Shaping a minibinder against a DUF2249 domain-containing protein

A proline on one helix of the target, a DUF2249 domain-containing protein from Rhodanobacteraceae, lay where two helices of an 87-residue minibinder met its surface. All structures here were computed, and every gain or loss in binding was a prediction, never a measurement.

Target sequence: MQAKPFPPRRADDAVLPELDLRWLPSPEPMLRALAAADALLPGQAVQVLTPLMPAPLLDALESRGLRATAFALPTGGARVLIRCPDGDDAASA

Starting binder sequence: SSPRLDRAVDEFIEELKRRGYIDKESWAEQLKEMLRRDASAEDVRRMREVVEKEDDVGKLLEKLRKYIKSRDLQNYLGDVIIASVMR

Backbone model:
């Protein structure tokens, strides 16, 4: 029942949920990206749009055991695909 | 950038490191570059004073935002601080 900005979905879905964080004031883009990432269950994914290419966010996601891939957007900022590995990784933790 | 600005920026970065708000040197170097481009020495010195005195990260970020006109600098500084405290 938490008021999440966007529900997570399976990583292999044809359409992944997307959060556009590019216009939010600091620190909301980072906080919302991390909240969405923390809500991912194994095998789920979410995409976020960030106002900058976000090296600190990527580092934070990797520290959480998530897989993150960033693509530069032509208009500035980045699209970040955040994926939670399937249950095999969780079982080994 | 001016020597006064360079010194103010270095002191601000040292204070951020002391408080645990910067995890990586590459983040520090990027932040210095943005500050030298986008900020005045006076504003950076006032930002350092905020970092020295404010213990609540949310209030810290709110107060720092008041000294920053550049949206890119606001976002990057917020990213660095949040990533460092929520690692």
């Amino acid at each position: 029942m938490q008021a999440k900005p966007f529900p997570p979905r399976r990583a292999d879905d044809a359409v992944l949920p997307e959060l556009d964080l590019r216009w939010l004031p600091s620190p909301e883009p980072m906080l919302r990206a991390l909240a969405a990432a923390d809500a991912l269950l194994p095998g789920q994914a979410v995409q976020v749009l960030t106002p900058l290419m976000p090296a600190p966010l990527l580092d934070a996601l990797e520290s959480r055991g998530l897989r993150a891939t960033a693509f530069a957007l032509p208009t500035g900022g980045a699209r970040v695909l955040i994926r939670c590995p399937d249950g095999d990784d969780a079982a080994s933790a | 950038s001016s020597p006064r600005l360079d010194r103010a920026v270095d002191e601000f970065i040292e204070e951020l490191k002391r408080r645990g708000y910067i995890d990586k040197e590459s983040w520090a170097e990027q932040l210095k570059e943005m500050l030298r481009r986008d900020a005045s020495a006076e504003d950076v010195r006032r930002m350092r004073e905020v970092v020295e005195k404010e213990d609540d990260v949310g209030k810290l970020l709110e107060k720092l935002r008041k000294y920053i006109k550049s949206r890119d600098l606001q976002n990057y500084l917020g990213d660095v601080i949040i990533a460092s405290v929520m690692r």

That proline, P56, touched W27 on binder helix 2 and Y76, D79 and A83 on helix 5. Helix 5 also reached the target's P51 and L52 loop and a nonpolar patch of P27, M30, L31 and L34. Polar contacts included hydrogen bonds to target S26 and a salt bridge from binder K24 to target D59.

The first design, R65K/D79W, improved predicted binding over the start. On helix 4, lysine kept arginine's hydrogen bond to the backbone of target S26. Tryptophan retained aspartate's contacts with target M30 and P56 and extended to T50, P51 and P54. The wider coverage may have helped, but neither change was tried alone, so neither could take the credit. Both were carried forward.

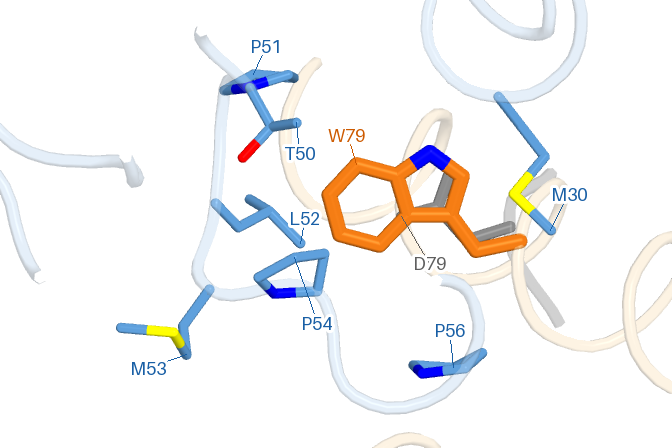
D79W beside target M30, T50 to P54 and P56, with the old side chain gray, the new one orange and target residues blue. Here and below, any dashes link polar atoms that lie close in one sampled model; the text follows the consensus of the predictions, so the two can differ.

I82M, on helix 5, reduced predicted binding relative to the best design so far and was dropped. Isoleucine had rested against target P27, M30 and L31, whereas methionine lost L31. Both are hydrophobic, so the branched shape probably fitted this patch better than a flexible chain.

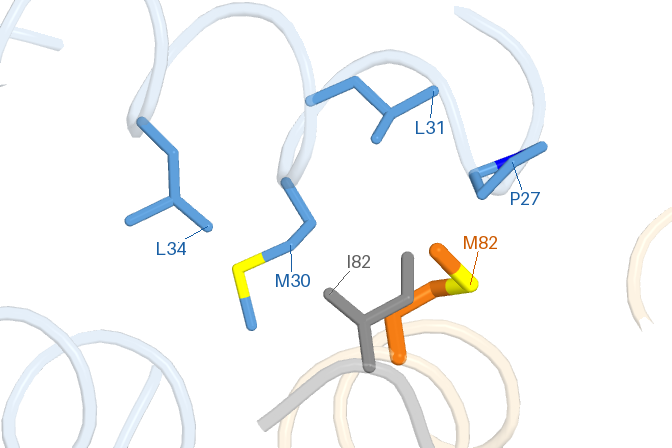
I82M with target P27, M30, L31 and L34.

With N75E/W79N, predicted binding was greatly reduced, and the pair was discarded. Binder N75 had touched target P51, and W79 had covered the surface around M30 and P56. The variant could not be placed reliably on the target, leaving no new contacts to interpret. Added charge, lost nonpolar surface or both may have been responsible.

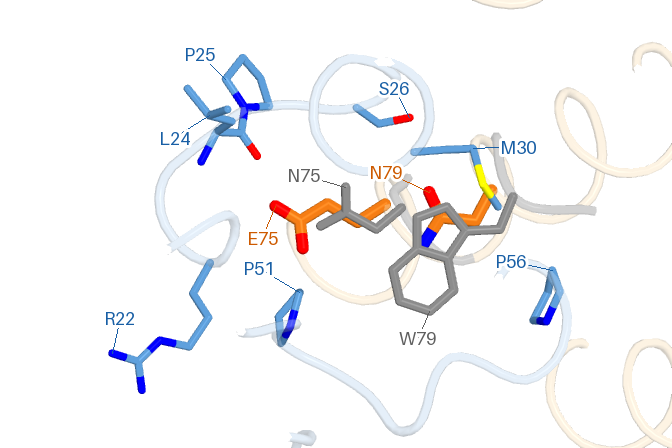
N75E/W79N among target residues including S26, M30, P51 and P56.

W27M sharply reduced predicted binding, so tryptophan stayed. Its ring had lain against target P56 and D59, and with methionine the binder's position became uncertain. Aromatic faces often stack well on proline, an interaction that methionine probably could not replace.

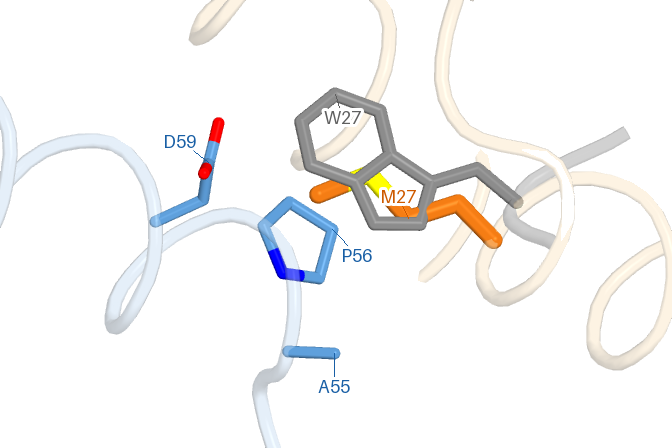
W27M near target A55, P56 and D59.

The next design, G78S/I82R, showed much reduced predicted binding and was set aside. Binder G78 had only grazed target S26, while I82 had met P27, M30 and L31. No dependable complex emerged. A charged arginine plausibly suited that nonpolar patch poorly, although serine could also have contributed.

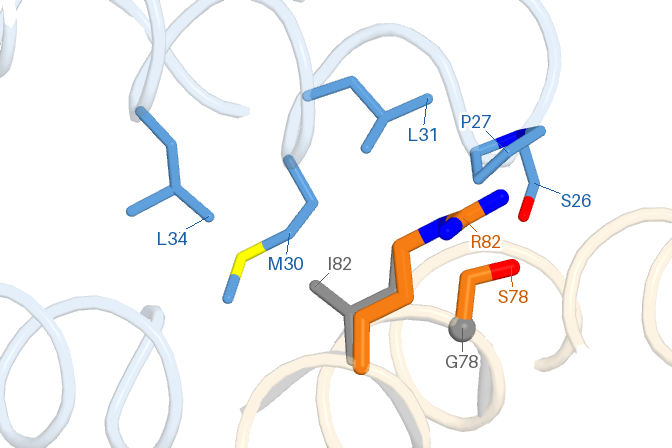
G78S/I82R laid onto the earlier design's pose, with target S26, P27, M30, L31 and L34.

Y76I also brought a large reduction in predicted binding and was not kept. Tyrosine had spanned target L52 and P56, and the isoleucine variant had no well-defined binding arrangement. A shorter, branched side chain was probably unable to bridge the loop and the helix.

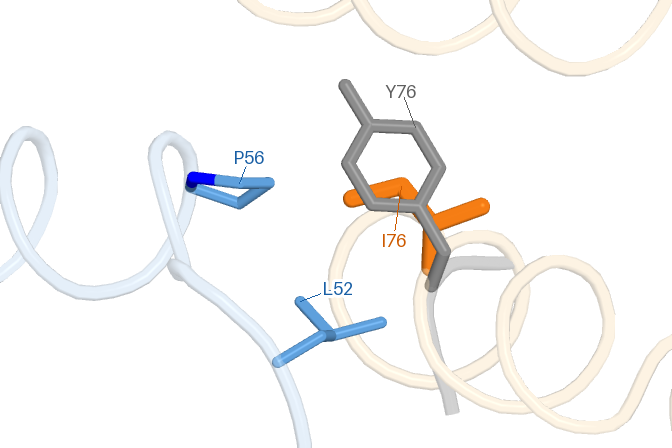
Y76I beside target L52 and P56.

When N75E was made alone, predicted binding was greatly reduced, and asparagine was retained. It had touched target P51, but where glutamate would sit was unresolved. A longer, charged side chain may have been hard to accommodate there. This change could by itself account for the result of N75E/W79N, leaving the effect of W79N unknown.

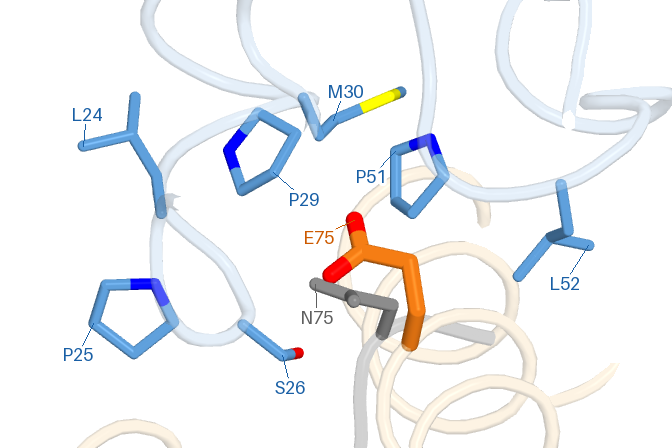
N75E with target L24 to S26, P29, M30, P51 and L52.

D72V, on helix 5, reduced predicted binding and was dropped. Aspartate had only brushed target P51 and L52, while valine settled against L52. Such a nonpolar pairing would usually look favorable, so the contacts did not explain the loss.

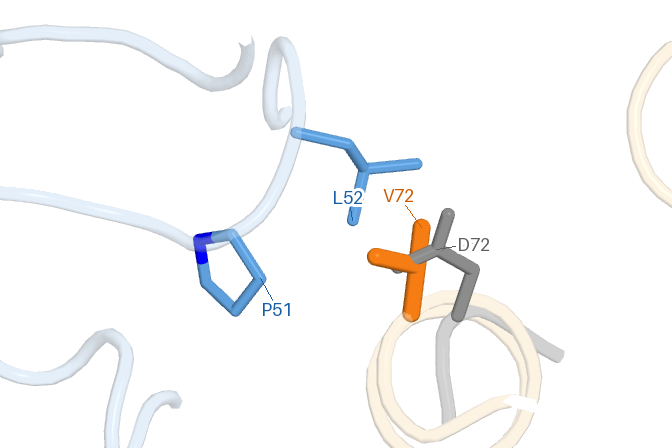
D72V next to target P51 and L52.

For K24R/I82G, the reduction in predicted binding was large, and neither change was kept. The binder's loop residue K24 had paired with target D59, and I82 had covered P27, M30 and L31. The new complex was too uncertain to read. Arginine preserves the positive charge while glycine removes a side chain and tends to weaken helices, making I82G the likelier, though unproven, cause.

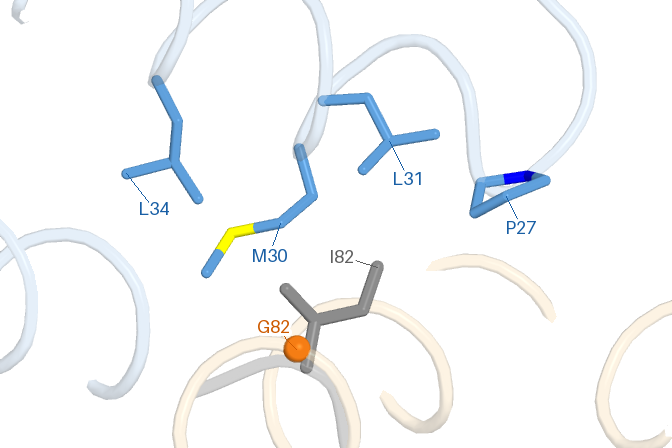
I82G laid onto the earlier design's pose, with target P27, M30, L31 and L34.

L61I, on helix 4, improved predicted binding and joined R65K/D79W in the best design so far. Leucine and isoleucine both touched target P27, so the contacts gave no clear reason. Moving the side chain's branch point may have adjusted the fit against the proline or within the binder.

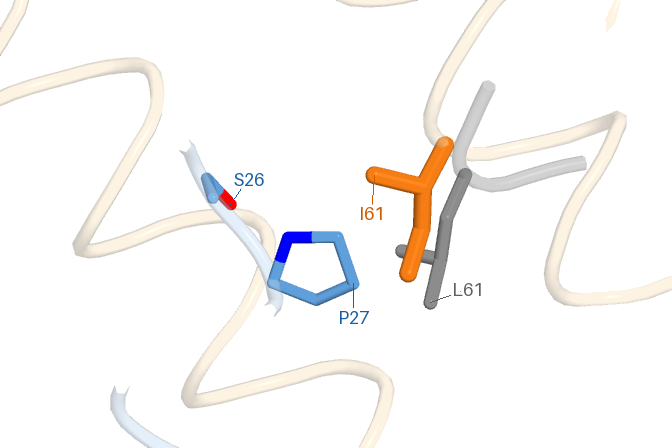
L61I beside target S26 and P27.

W27I/Y76V left predicted binding greatly reduced and was discarded. Both aromatic rings had met target P56, with W27 also reaching D59 and Y76 reaching L52. Without them, no trustworthy placement was found. This agreed with the single changes at these positions, suggesting that smaller aliphatic groups were poor substitutes for the rings.

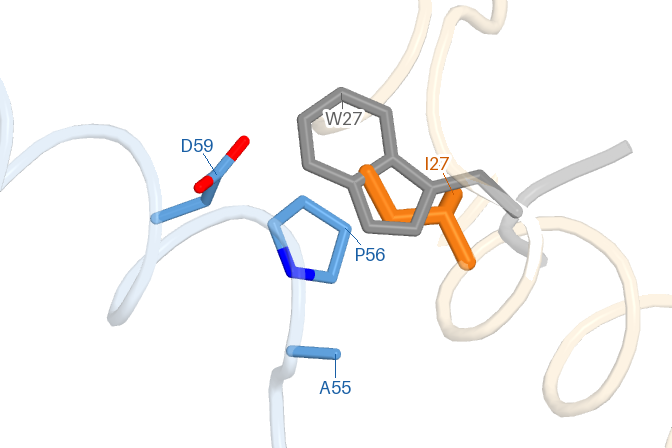
W27I with target A55, P56 and D59.

After G78W, predicted binding was strongly reduced, so glycine remained. It had sat at the very edge of contact with target S26, and the tryptophan variant lacked a reliable bound structure. Helix 5 probably passed too close to the target loop to admit so large a ring.

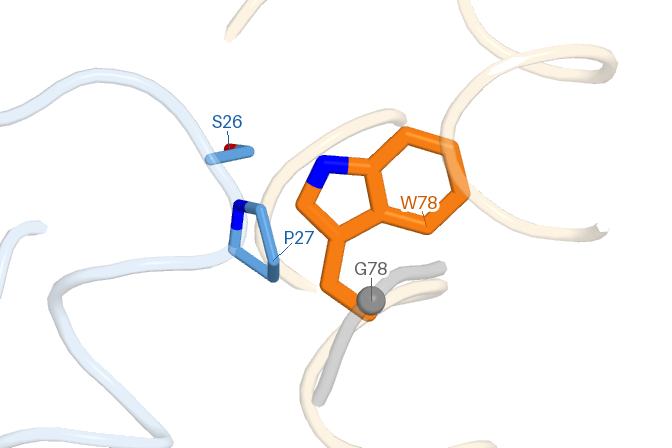
G78W near target S26 and P27.

K53E/W79Y improved predicted binding, and both changes entered the best design so far. Tyrosine kept tryptophan's contacts with target M30, L52, P54 and P56, gave up P29, T50, P51 and L57, and added a hydrogen bond to the L52 backbone. Binder position 53, on helix 3, made no lasting target contact as either residue. The new bond or a longer-range effect of the charge reversal might have helped, but the two were not separated.

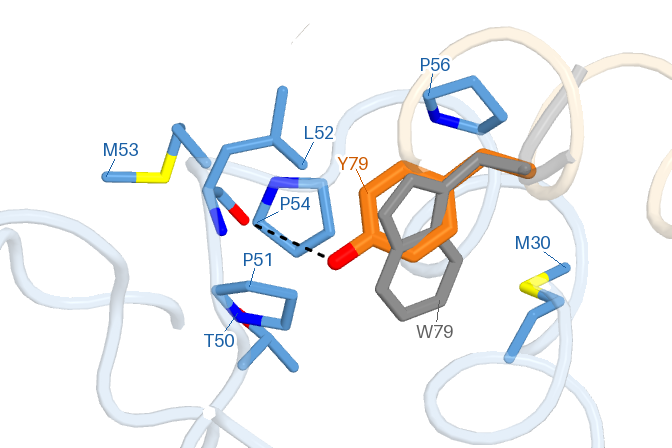
W79Y with target M30, T50 to P54 and P56.

Y76M/R87F reduced predicted binding and was not carried forward. Methionine still touched target L52 and P56. At the binder's end, phenylalanine exchanged arginine's salt bridge to target D59 for contact with A60 and S63. Elsewhere, binder W27 gained a hydrogen bond to D59, and M86 lost its backbone hydrogen bond to target R64. Losing the tyrosine ring, the charge pair or that backbone bond could each have mattered.

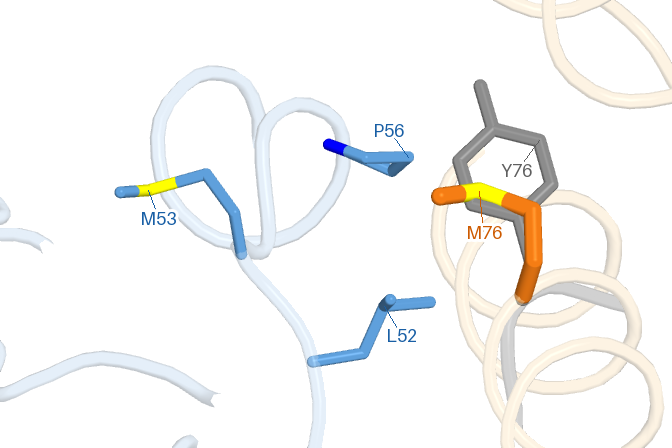
Y76M beside target L52, M53 and P56.

With N75E/M86Q, predicted binding was reduced, and the pair was dropped. Glutamate kept asparagine's contacts with target P51 and L52 and reached S26, hydrogen bonding to its backbone. Glutamine preserved methionine's contacts with target L34 and R64. The contacts alone did not explain the loss, though moving charged or polar groups out of water may have cost more than the new bond returned.

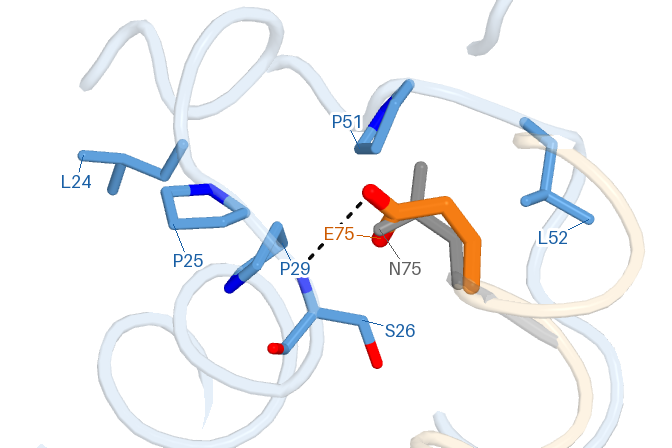
N75E among target L24 to S26, P29, P51 and L52.

Y79D improved predicted binding and was kept, restoring the starting residue. Aspartate touched target M30 and P56 but lost tyrosine's contacts with L52 and P54, including the hydrogen bond. The contacts did not account for the gain. A smaller side chain may have let its neighbors settle better, and the result cautioned against crediting the earlier paired gains to a ring at this position.

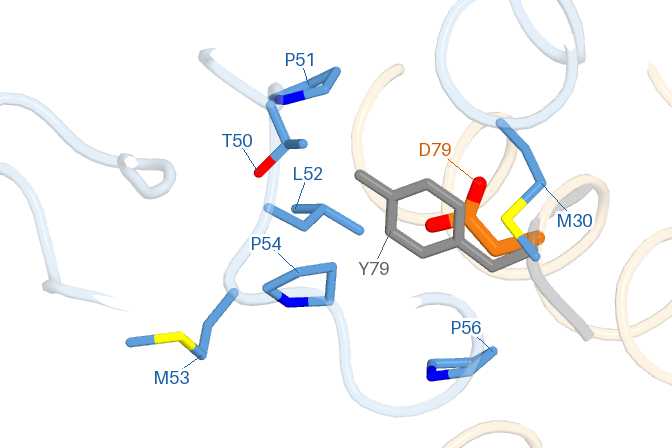
Y79D with target M30, T50 to P54 and P56.

This design was the best overall. It differed from the start by K53E/L61I/R65K, and its predicted binding was greatly improved, with a confidently modelled interface.

Final binder sequence: SSPRLDRAVDEFIEELKRRGYIDKESWAEQLKEMLRRDASAEDVRRMREVVEEEDDVGKLIEKLKKYIKSRDLQNYLGDVIIASVMR

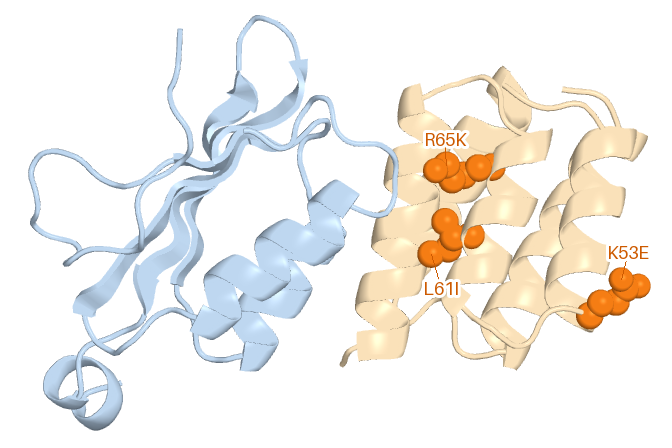
The whole final complex, with the target pale blue, the binder pale orange and the side chains of K53E/L61I/R65K as orange spheres.

For this target, the predictions favored aromatic side chains at binder W27 and Y76 around target P56, and branched hydrophobic ones at I61, against target P27, and I82, against P27, M30 and L31. Along helix 5 they preferred neutral N75, tiny G78 and aspartate at 72 and 79, with M86 retained beside target L34. In the best model, binder K65, Q74 and N75 hydrogen bonded to target S26, and positively charged K24 and R87 paired with target D59. The separate contributions of binder K24, E53, K65, M86 and R87 were never isolated.

The predictions disfavored replacing the rings at binder positions 27 and 76, putting glutamate at 75 or valine at 72, adding bulk at 78, and every design that replaced I82. A side chain that touched more of the target did not reliably improve predicted binding.